Biochemist: The target is the ribosomal processing cysteine protease Prp, from Bacillota: MIRITVTLDENERVRELSLKGHAGYAEYGRDIVCAAVSALVETAVLGLENVAKIRIFPVKKEGYFHLVLPENEQEEKLSKASVILETTVLGLKDIARTYPAYVKFETRRKGGV

The starting nanobody is: EVQLVESGGGVVQPGRSLRLSCAASGFNIFLFQMHWVRQAPGKGLEWIGNIDPVENIKYNPSLKSLVTISRDDSTNTLYLQMNSLRAEDTAIYYCAREQDDESPEMYWGKGTLVTVSS

Predicted structure:
């Protein structure tokens, strides 16, 4: 199972994306659920770096992915990042809806202020 | 600013159907657990049901045959369809958003009044 956690800031924008685990839909190399999730996440990284022009340092390990937007970015870049990440989250949500035994989705907010 | 605005309430005859809307602003509705709750005159809150981000829907068992919850992510709107309305369905209907999946505290709308009357 892949657990997807979306973390929002105080402005209700996506600031963090975390993925933990493996789908287990099929064995490695044939798992279309893992492949679909990976494609969306890597596309989001490409979009953040090359379209929003935000330098990020995602943590990538077997069965683990985590990205966090930098705190001090220009508002124009953060607006583009929000569009990219919200689009990515919609795709991830759709996979979780289609494959509920293999992908779970949750939303968190950073504590107030 | 997080806002929830219910609409579609009014006076309706018994046996009729009614669809309520909850327009959300300041957040994306597809990220949160969303609920419908009602309060009849002089009574406590009664939970109607909810929809989660991945569109799993749960209903109060006593109301399950009478209501349908849906969500339109492109218009950021939550819906409650009510069928075969009865006088005991007269209430203020609220939509509510959970704060997040770690905190069950709610942001509440202002409500819309439904009166089922001959």
């Amino acid at each position: 199972m892949i657990r997807i956690t979306v973390t929002l800031d105080e402005n209700e924008r996506v600031r963090e994306l975390s993925l933990k685990g493996h789908a287990g839909y099929a064995e490695y190399g044939r798992d279309i659920v893992c492949a679909a999730v990976s494609a969306l996440v890597e596309t989001a990284v490409l979009g953040l770096e090359n379209v929003a022009k935000i330098r990020i340092f995602p943590v990538k390990k077997e069965g683990y992915f985590h990205l966090v937007l930098p705190e001090n970015e220009q508002e124009e870049k953060l607006s583009k990042a929000s569009v990219i990440l919200e689009t990515t989250v919609l795709g991830l949500k759709d996979i979780a809806r289609t494959y509920p035994a293999y992908v779970k989705f949750e939303t968190r907010r950073k504590g107030g202020v | 600013e997080v806002q929830l605005v219910e609409s579609g309430g009014g006076v309706v005859q018994p046996g009729r159907s009614l669809r309520l809307s909850c327009a959300a602003s300041g957040f994306n509705i597809f990220l949160f657990q969303m609920h419908w709750v009602r309060q009849a005159p002089g009574k406590g809150l009664e939970w109607i049901g909810n929809i989660d981000p991945v569109e799993n829907i749960k209903y109060n068992p006593s109301l399950k045959s009478l209501v349908t919850i849906s969500r339109d992510d492109s218009t950021n709107t939550l819906y409650l369809q009510m069928n075969s309305l009865r006088a005991e369905d007269t209430a203020i209907y609220y939509c509510a958003r959970e704060q997040d999946d770690e905190s069950p505290e709610m942001y509440w709308g202002k409500g819309t009044l439904v009166t089922v009357s001959s």

Every structure and binding effect here is computed rather than measured.

What do N28K and F32L in CDR1 do, together with D101E in CDR3?

Structural biologist: They are predicted to improve binding, so this candidate becomes the reference, the design we build on and compare against. Binder Lys28 packs against target Glu86, where asparagine made a hydrogen bond, and the opposite charges may help. Leu32 keeps phenylalanine's contacts with target Leu8 and Thr107, while Glu101 retains one of two hydrogen bonds to Thr107. No single change can take the credit.

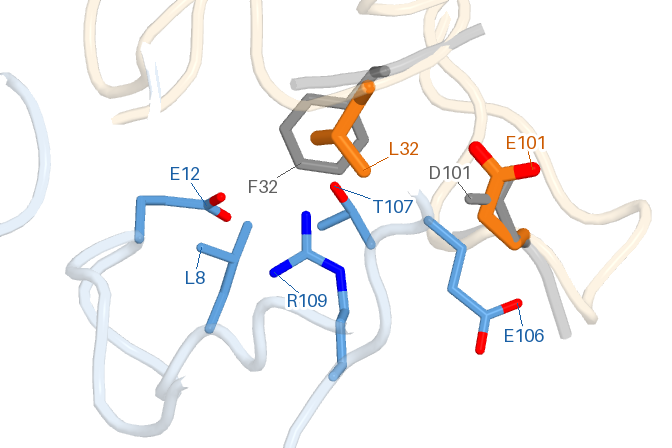
F32L and D101E near target Leu8 and Thr107, with old side chains gray, new ones orange and target residues blue. The close-ups each come from a single predicted structure, whose polar contacts are dashed; some don't hold up in repeat predictions, and the text doesn't count them.

Biochemist: What about F30A and L32N, with D100N in CDR3?

Structural biologist: Predicted binding is impaired. Binder Phe30 lay against Val89, Leu90 and Lys93 on a target helix, whereas alanine offers only a backbone hydrogen bond to Lys93. Asn32 trades its packing for a hydrogen bond to target Arg109, and Asn100 leaves target Arg108. Lost hydrophobic contact is a likely cost.

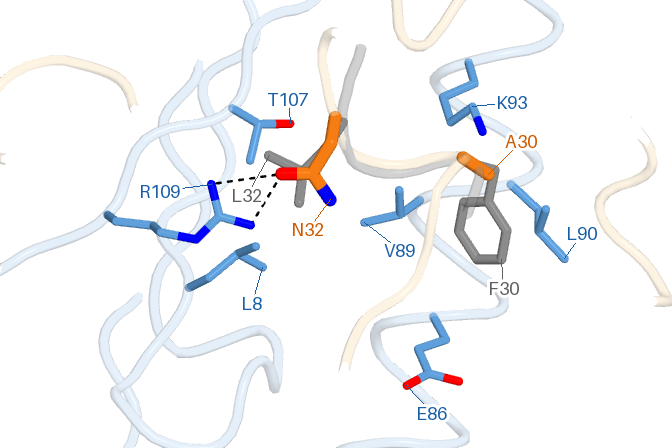
F30A and L32N near target Leu8, Leu90 and Lys93.

Biochemist: And G26K in CDR1, with F30M and E101Y?

Structural biologist: These are predicted to impair binding severely. The nanobody cannot be placed reliably, so its new contacts are unknown. The changes remove the ring against the target helix and replace the acidic residue beside target Thr107.

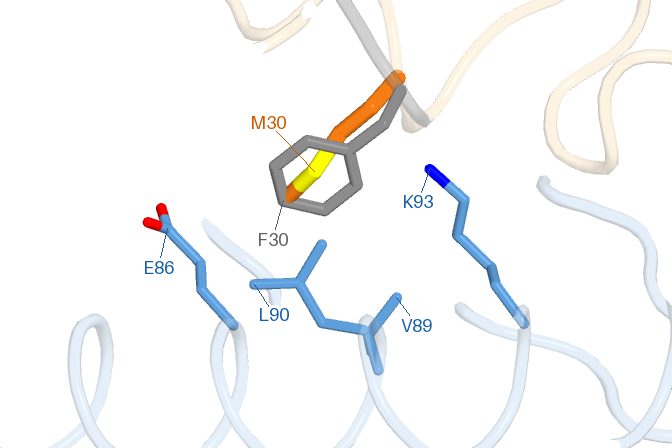
F30M near target Val89, Leu90 and Lys93.

Biochemist: How do F30I and L32W fare with V54D in CDR2?

Structural biologist: A large impairment of binding is predicted, with no dependable arrangement of the complex. Binder Val54 rested against target Lys93, Arg97 and Phe105. Aspartate may be costly to bury there despite the positive neighbors, and tryptophan may crowd target Leu8.

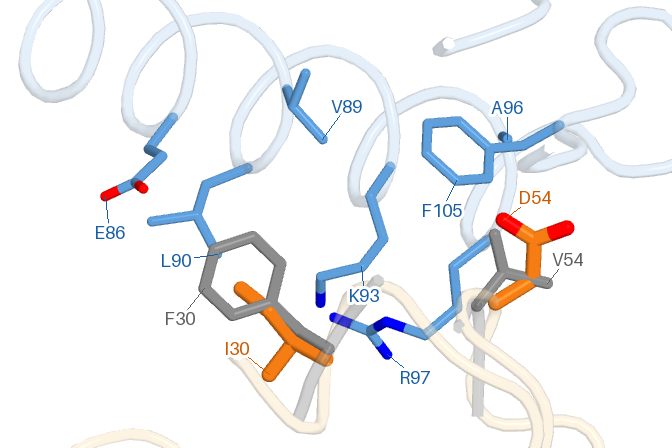
F30I and V54D overlaid on the reference pose, near target Leu90, Lys93 and Phe105.

Biochemist: What happens with P53A in CDR2 and Q99Y in CDR3?

Structural biologist: The pair is predicted to impair binding greatly. Ala53 still meets target Phe105, but Tyr99 loses glutamine's backbone hydrogen bond to target Arg109, and binder Val54 slips off target Arg97. Those modest losses hardly explain the size; perhaps proline also holds the loop in shape.

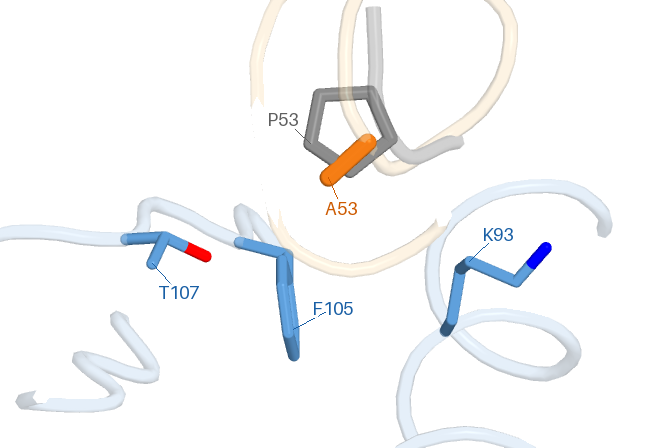
P53A beside target Phe105.

Biochemist: How about F30Y, V54I and E101Q?

Structural biologist: They are predicted to impair binding, conservative as they look. Tyr30 loses target Val89, Ile54 loses target Lys93, and Gln101 gives up the backbone pairing with target Thr107, only grazing Glu106. The fit may depend on exact shape.

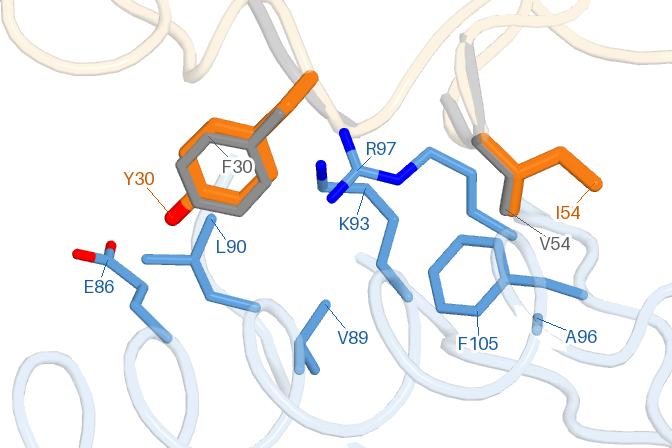
F30Y and V54I near target Val89, Lys93 and Phe105.

Biochemist: And V54Q with R97N in CDR3?

Structural biologist: Predicted binding is sharply impaired, and the nanobody's position is uncertain. The changes put a polar group where valine met target Phe105 and remove the arginine that formed a salt bridge with target Glu12. Either could matter.

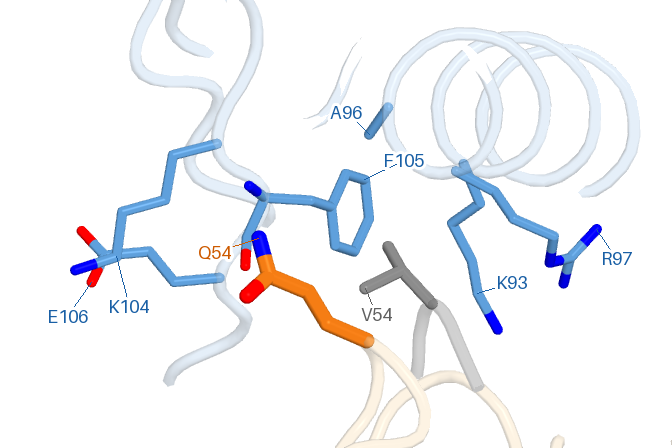
V54Q near target Lys93, Arg97 and Phe105.

Biochemist: What do L32Y and Q99E do?

Structural biologist: They are predicted to impair binding. Tyr32 keeps target Leu8 and adds hydrogen bonds to target Glu12 and Arg109, while Glu99 swaps a backbone hydrogen bond for a salt bridge with that arginine. However, target Thr107 loses both its packing with binder position 32 and its backbone bond to binder Glu101, which may outweigh the gains.

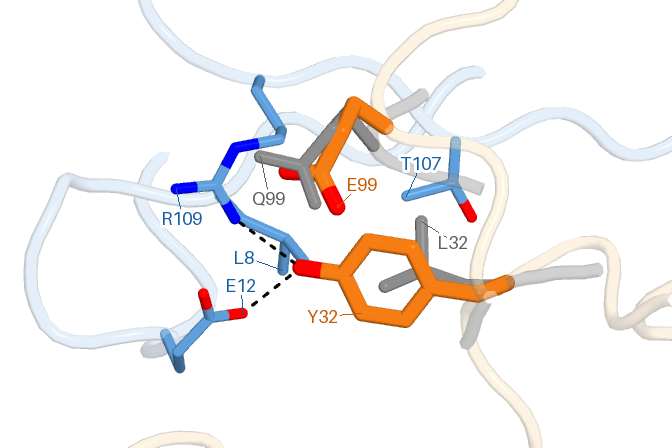
L32Y and Q99E near target Glu12, Thr107 and Arg109.

Biochemist: Suppose L32F restores the original ring, alongside Q99N?

Structural biologist: That too impairs predicted binding. Phe32 covers target Leu8 and Thr107 as leucine did, but the shorter Asn99 loses the hydrogen bond to target Arg109. Although binder Asp100 picks one up there, the backbone link between binder Glu101 and target Thr107 disappears again.

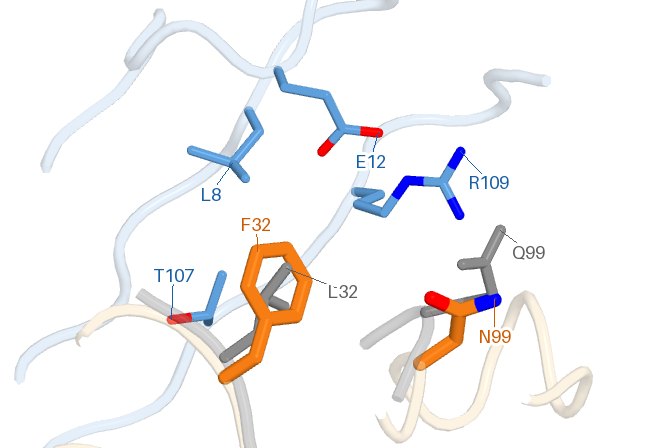
L32F and Q99N near target Leu8, Thr107 and Arg109.

Biochemist: What about K28R and F30L?

Structural biologist: Together they are predicted to impair binding heavily, leaving no trustworthy contacts to inspect. Arginine preserves the charge that faced target Glu86, and leucine the hydrophobicity that faced target Leu90, so those properties alone seem insufficient.

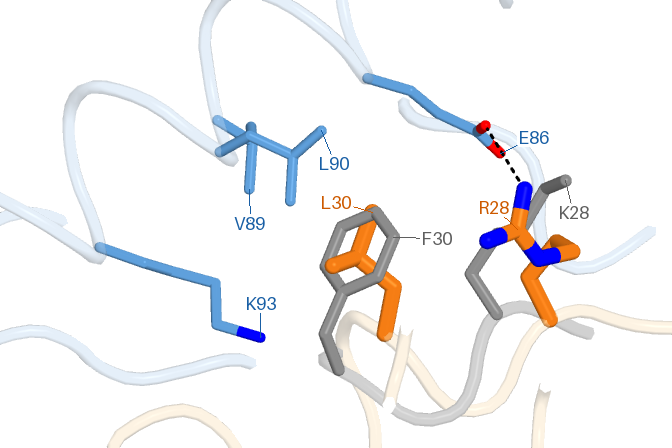
K28R and F30L near target Glu86 and Leu90.

Biochemist: And G26H, F27Y and K28R, consecutive in CDR1?

Structural biologist: The prediction is greatly impaired binding, without a settled placement. In the reference, binder Gly26 skims target Glu12, Phe27 lies against it, and Lys28 meets target Glu86. Losing glycine might strain the loop, though K28R, shared with the previous candidate, is also suspect.

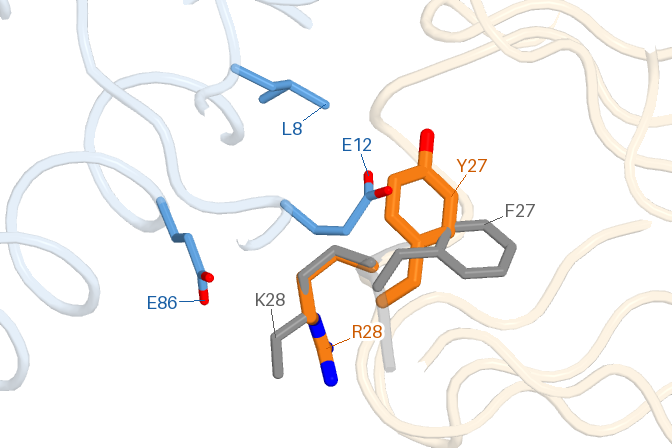
F27Y and K28R near target Glu12 and Glu86.

Biochemist: How does G26N with V54Y fare?

Structural biologist: It is predicted to impair binding drastically. The modelled complex is too uncertain to show why. Tyrosine may be too bulky for valine's place beside target Lys93 and Phe105, and the flexible glycine near target Glu12 is again gone.

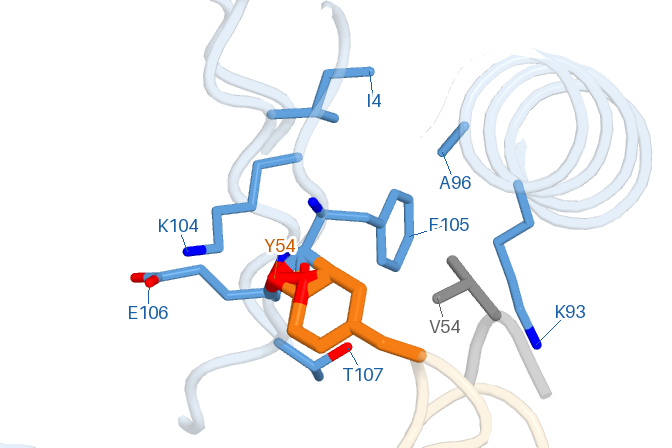
V54Y near target Lys93, Ala96 and Phe105.

Biochemist: What follows from F30L and L31R in CDR1, plus R97P?

Structural biologist: Predicted binding is severely impaired, and no clear docking emerges. Binder Leu31 touched target Leu8 and Val14, a nonpolar patch unlikely to welcome arginine. Proline removes the salt bridge to target Glu12, and the binder also loses its ring at position 30.

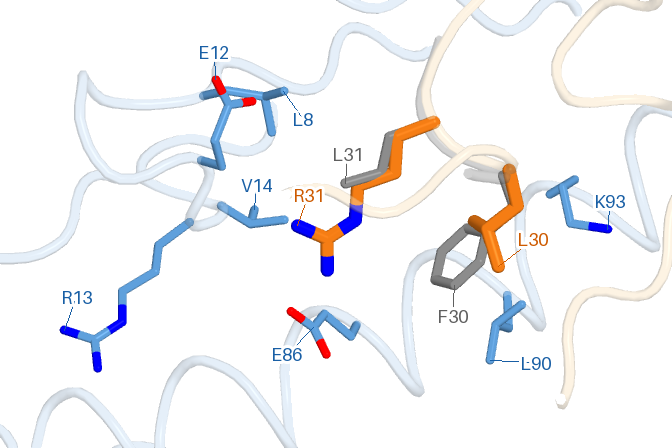
F30L and L31R overlaid on the reference pose, near target Leu8, Val14 and Leu90.

Biochemist: What about E98K and E101D in CDR3?

Structural biologist: They are predicted to improve binding greatly, making this candidate the reference. Restored Asp101 keeps glutamate's packing and backbone pairing with target Thr107 and regains a second hydrogen bond to that backbone, perhaps because its shorter reach fits better. Binder Glu102 also packs against target Arg108 again. Position 98 has no lasting target contact before or after, but its charge reversal could contribute indirectly.

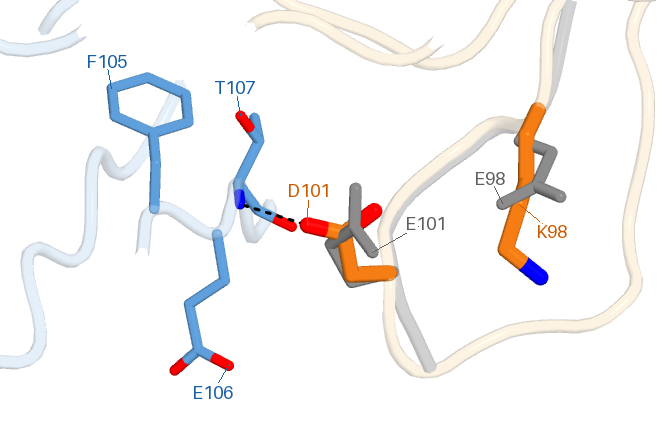
E98K and E101D with target Phe105, Glu106 and Thr107.

Biochemist: From there, what do L32M and D101H do?

Structural biologist: They impair predicted binding. Met32 only brushes target Leu8 and Thr107, where leucine packed. His101 still meets target Glu106 but loses both hydrogen bonds to Thr107, and binder Glu102 no longer packs against target Arg108. The hold on this strand appears to loosen.

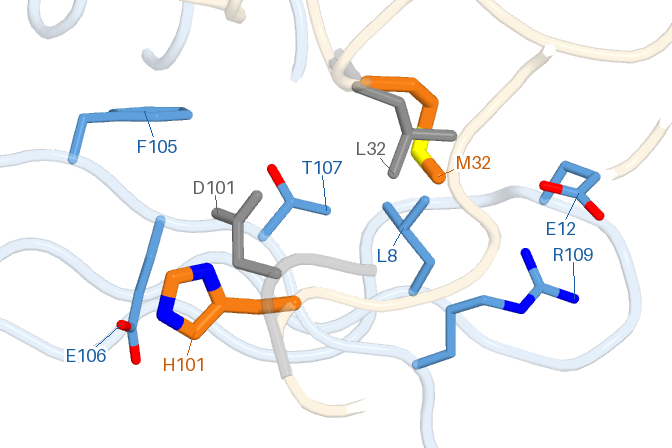
L32M and D101H near target Leu8, Glu106 and Thr107.

Biochemist: And V54L with E55K in CDR2?

Structural biologist: This pair is predicted to impair binding strongly, with no reliable placement. Binder Glu55 formed a salt bridge with target Lys93 and lay against target Arg97, so lysine would probably be repelled. Leucine may also overfill valine's space.

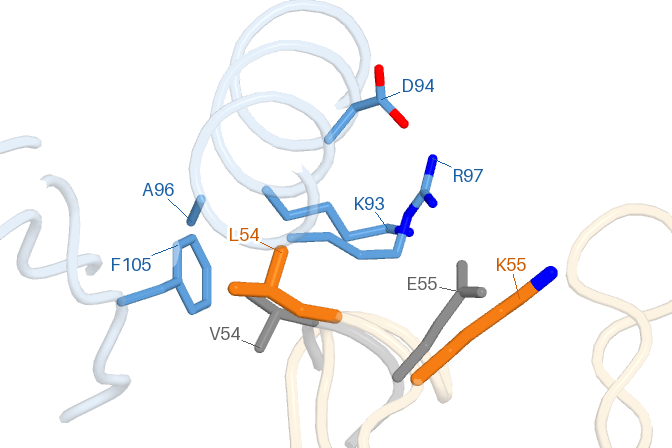
V54L and E55K overlaid on the reference pose, near target Lys93, Arg97 and Phe105.

Biochemist: Which design comes out best overall?

Structural biologist: The one carrying N28K, F32L and E98K, with position 101 back to aspartate. It is predicted to bind far better than the starting nanobody, through a confidently modelled interface: EVQLVESGGGVVQPGRSLRLSCAASGFKIFLLQMHWVRQAPGKGLEWIGNIDPVENIKYNPSLKSLVTISRDDSTNTLYLQMNSLRAEDTAIYYCARKQDDESPEMYWGKGTLVTVSS

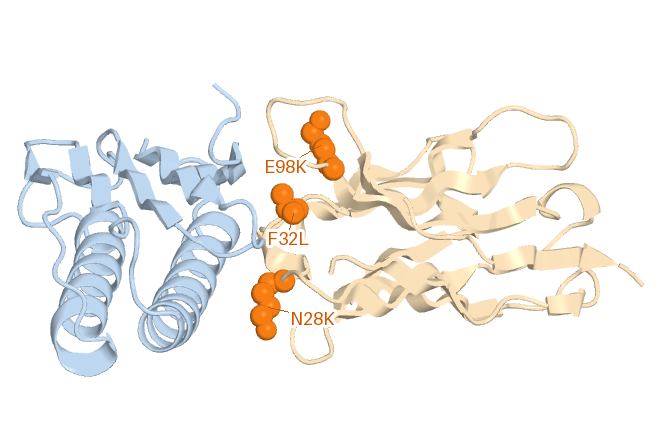
The final complex, with the target pale blue, the binder pale orange and side chains that differ from the start as orange spheres.

Biochemist: So what does this target want from a binder?

Structural biologist: The predictions favor closely fitted hydrophobic side chains: Phe30 on target Val89, Leu90 and Lys93; Leu31 and Leu32 by target Val14 and Leu8; and Pro53 and Val54 on target Phe105. Along the target strand, they favor a short, acidic Asp101 bonded to target Thr107, and Gln99 with its backbone bonded to target Arg109.

Complementary charges surround these contacts. Binder Lys28 faces target Glu86, binder Glu55 and Asp73 pair with target Lys93, binder Arg97 with target Glu12, and binder Glu102 with target Arg108.

Because the changes came in groups, each preference is an inference. Still, the predictions argue against replacing the binder's Phe30 or Gly26, putting larger or polar residues at 54, placing positive charge at 31 or 55, or gaining side-chain contacts at the expense of backbone pairing with target Thr107.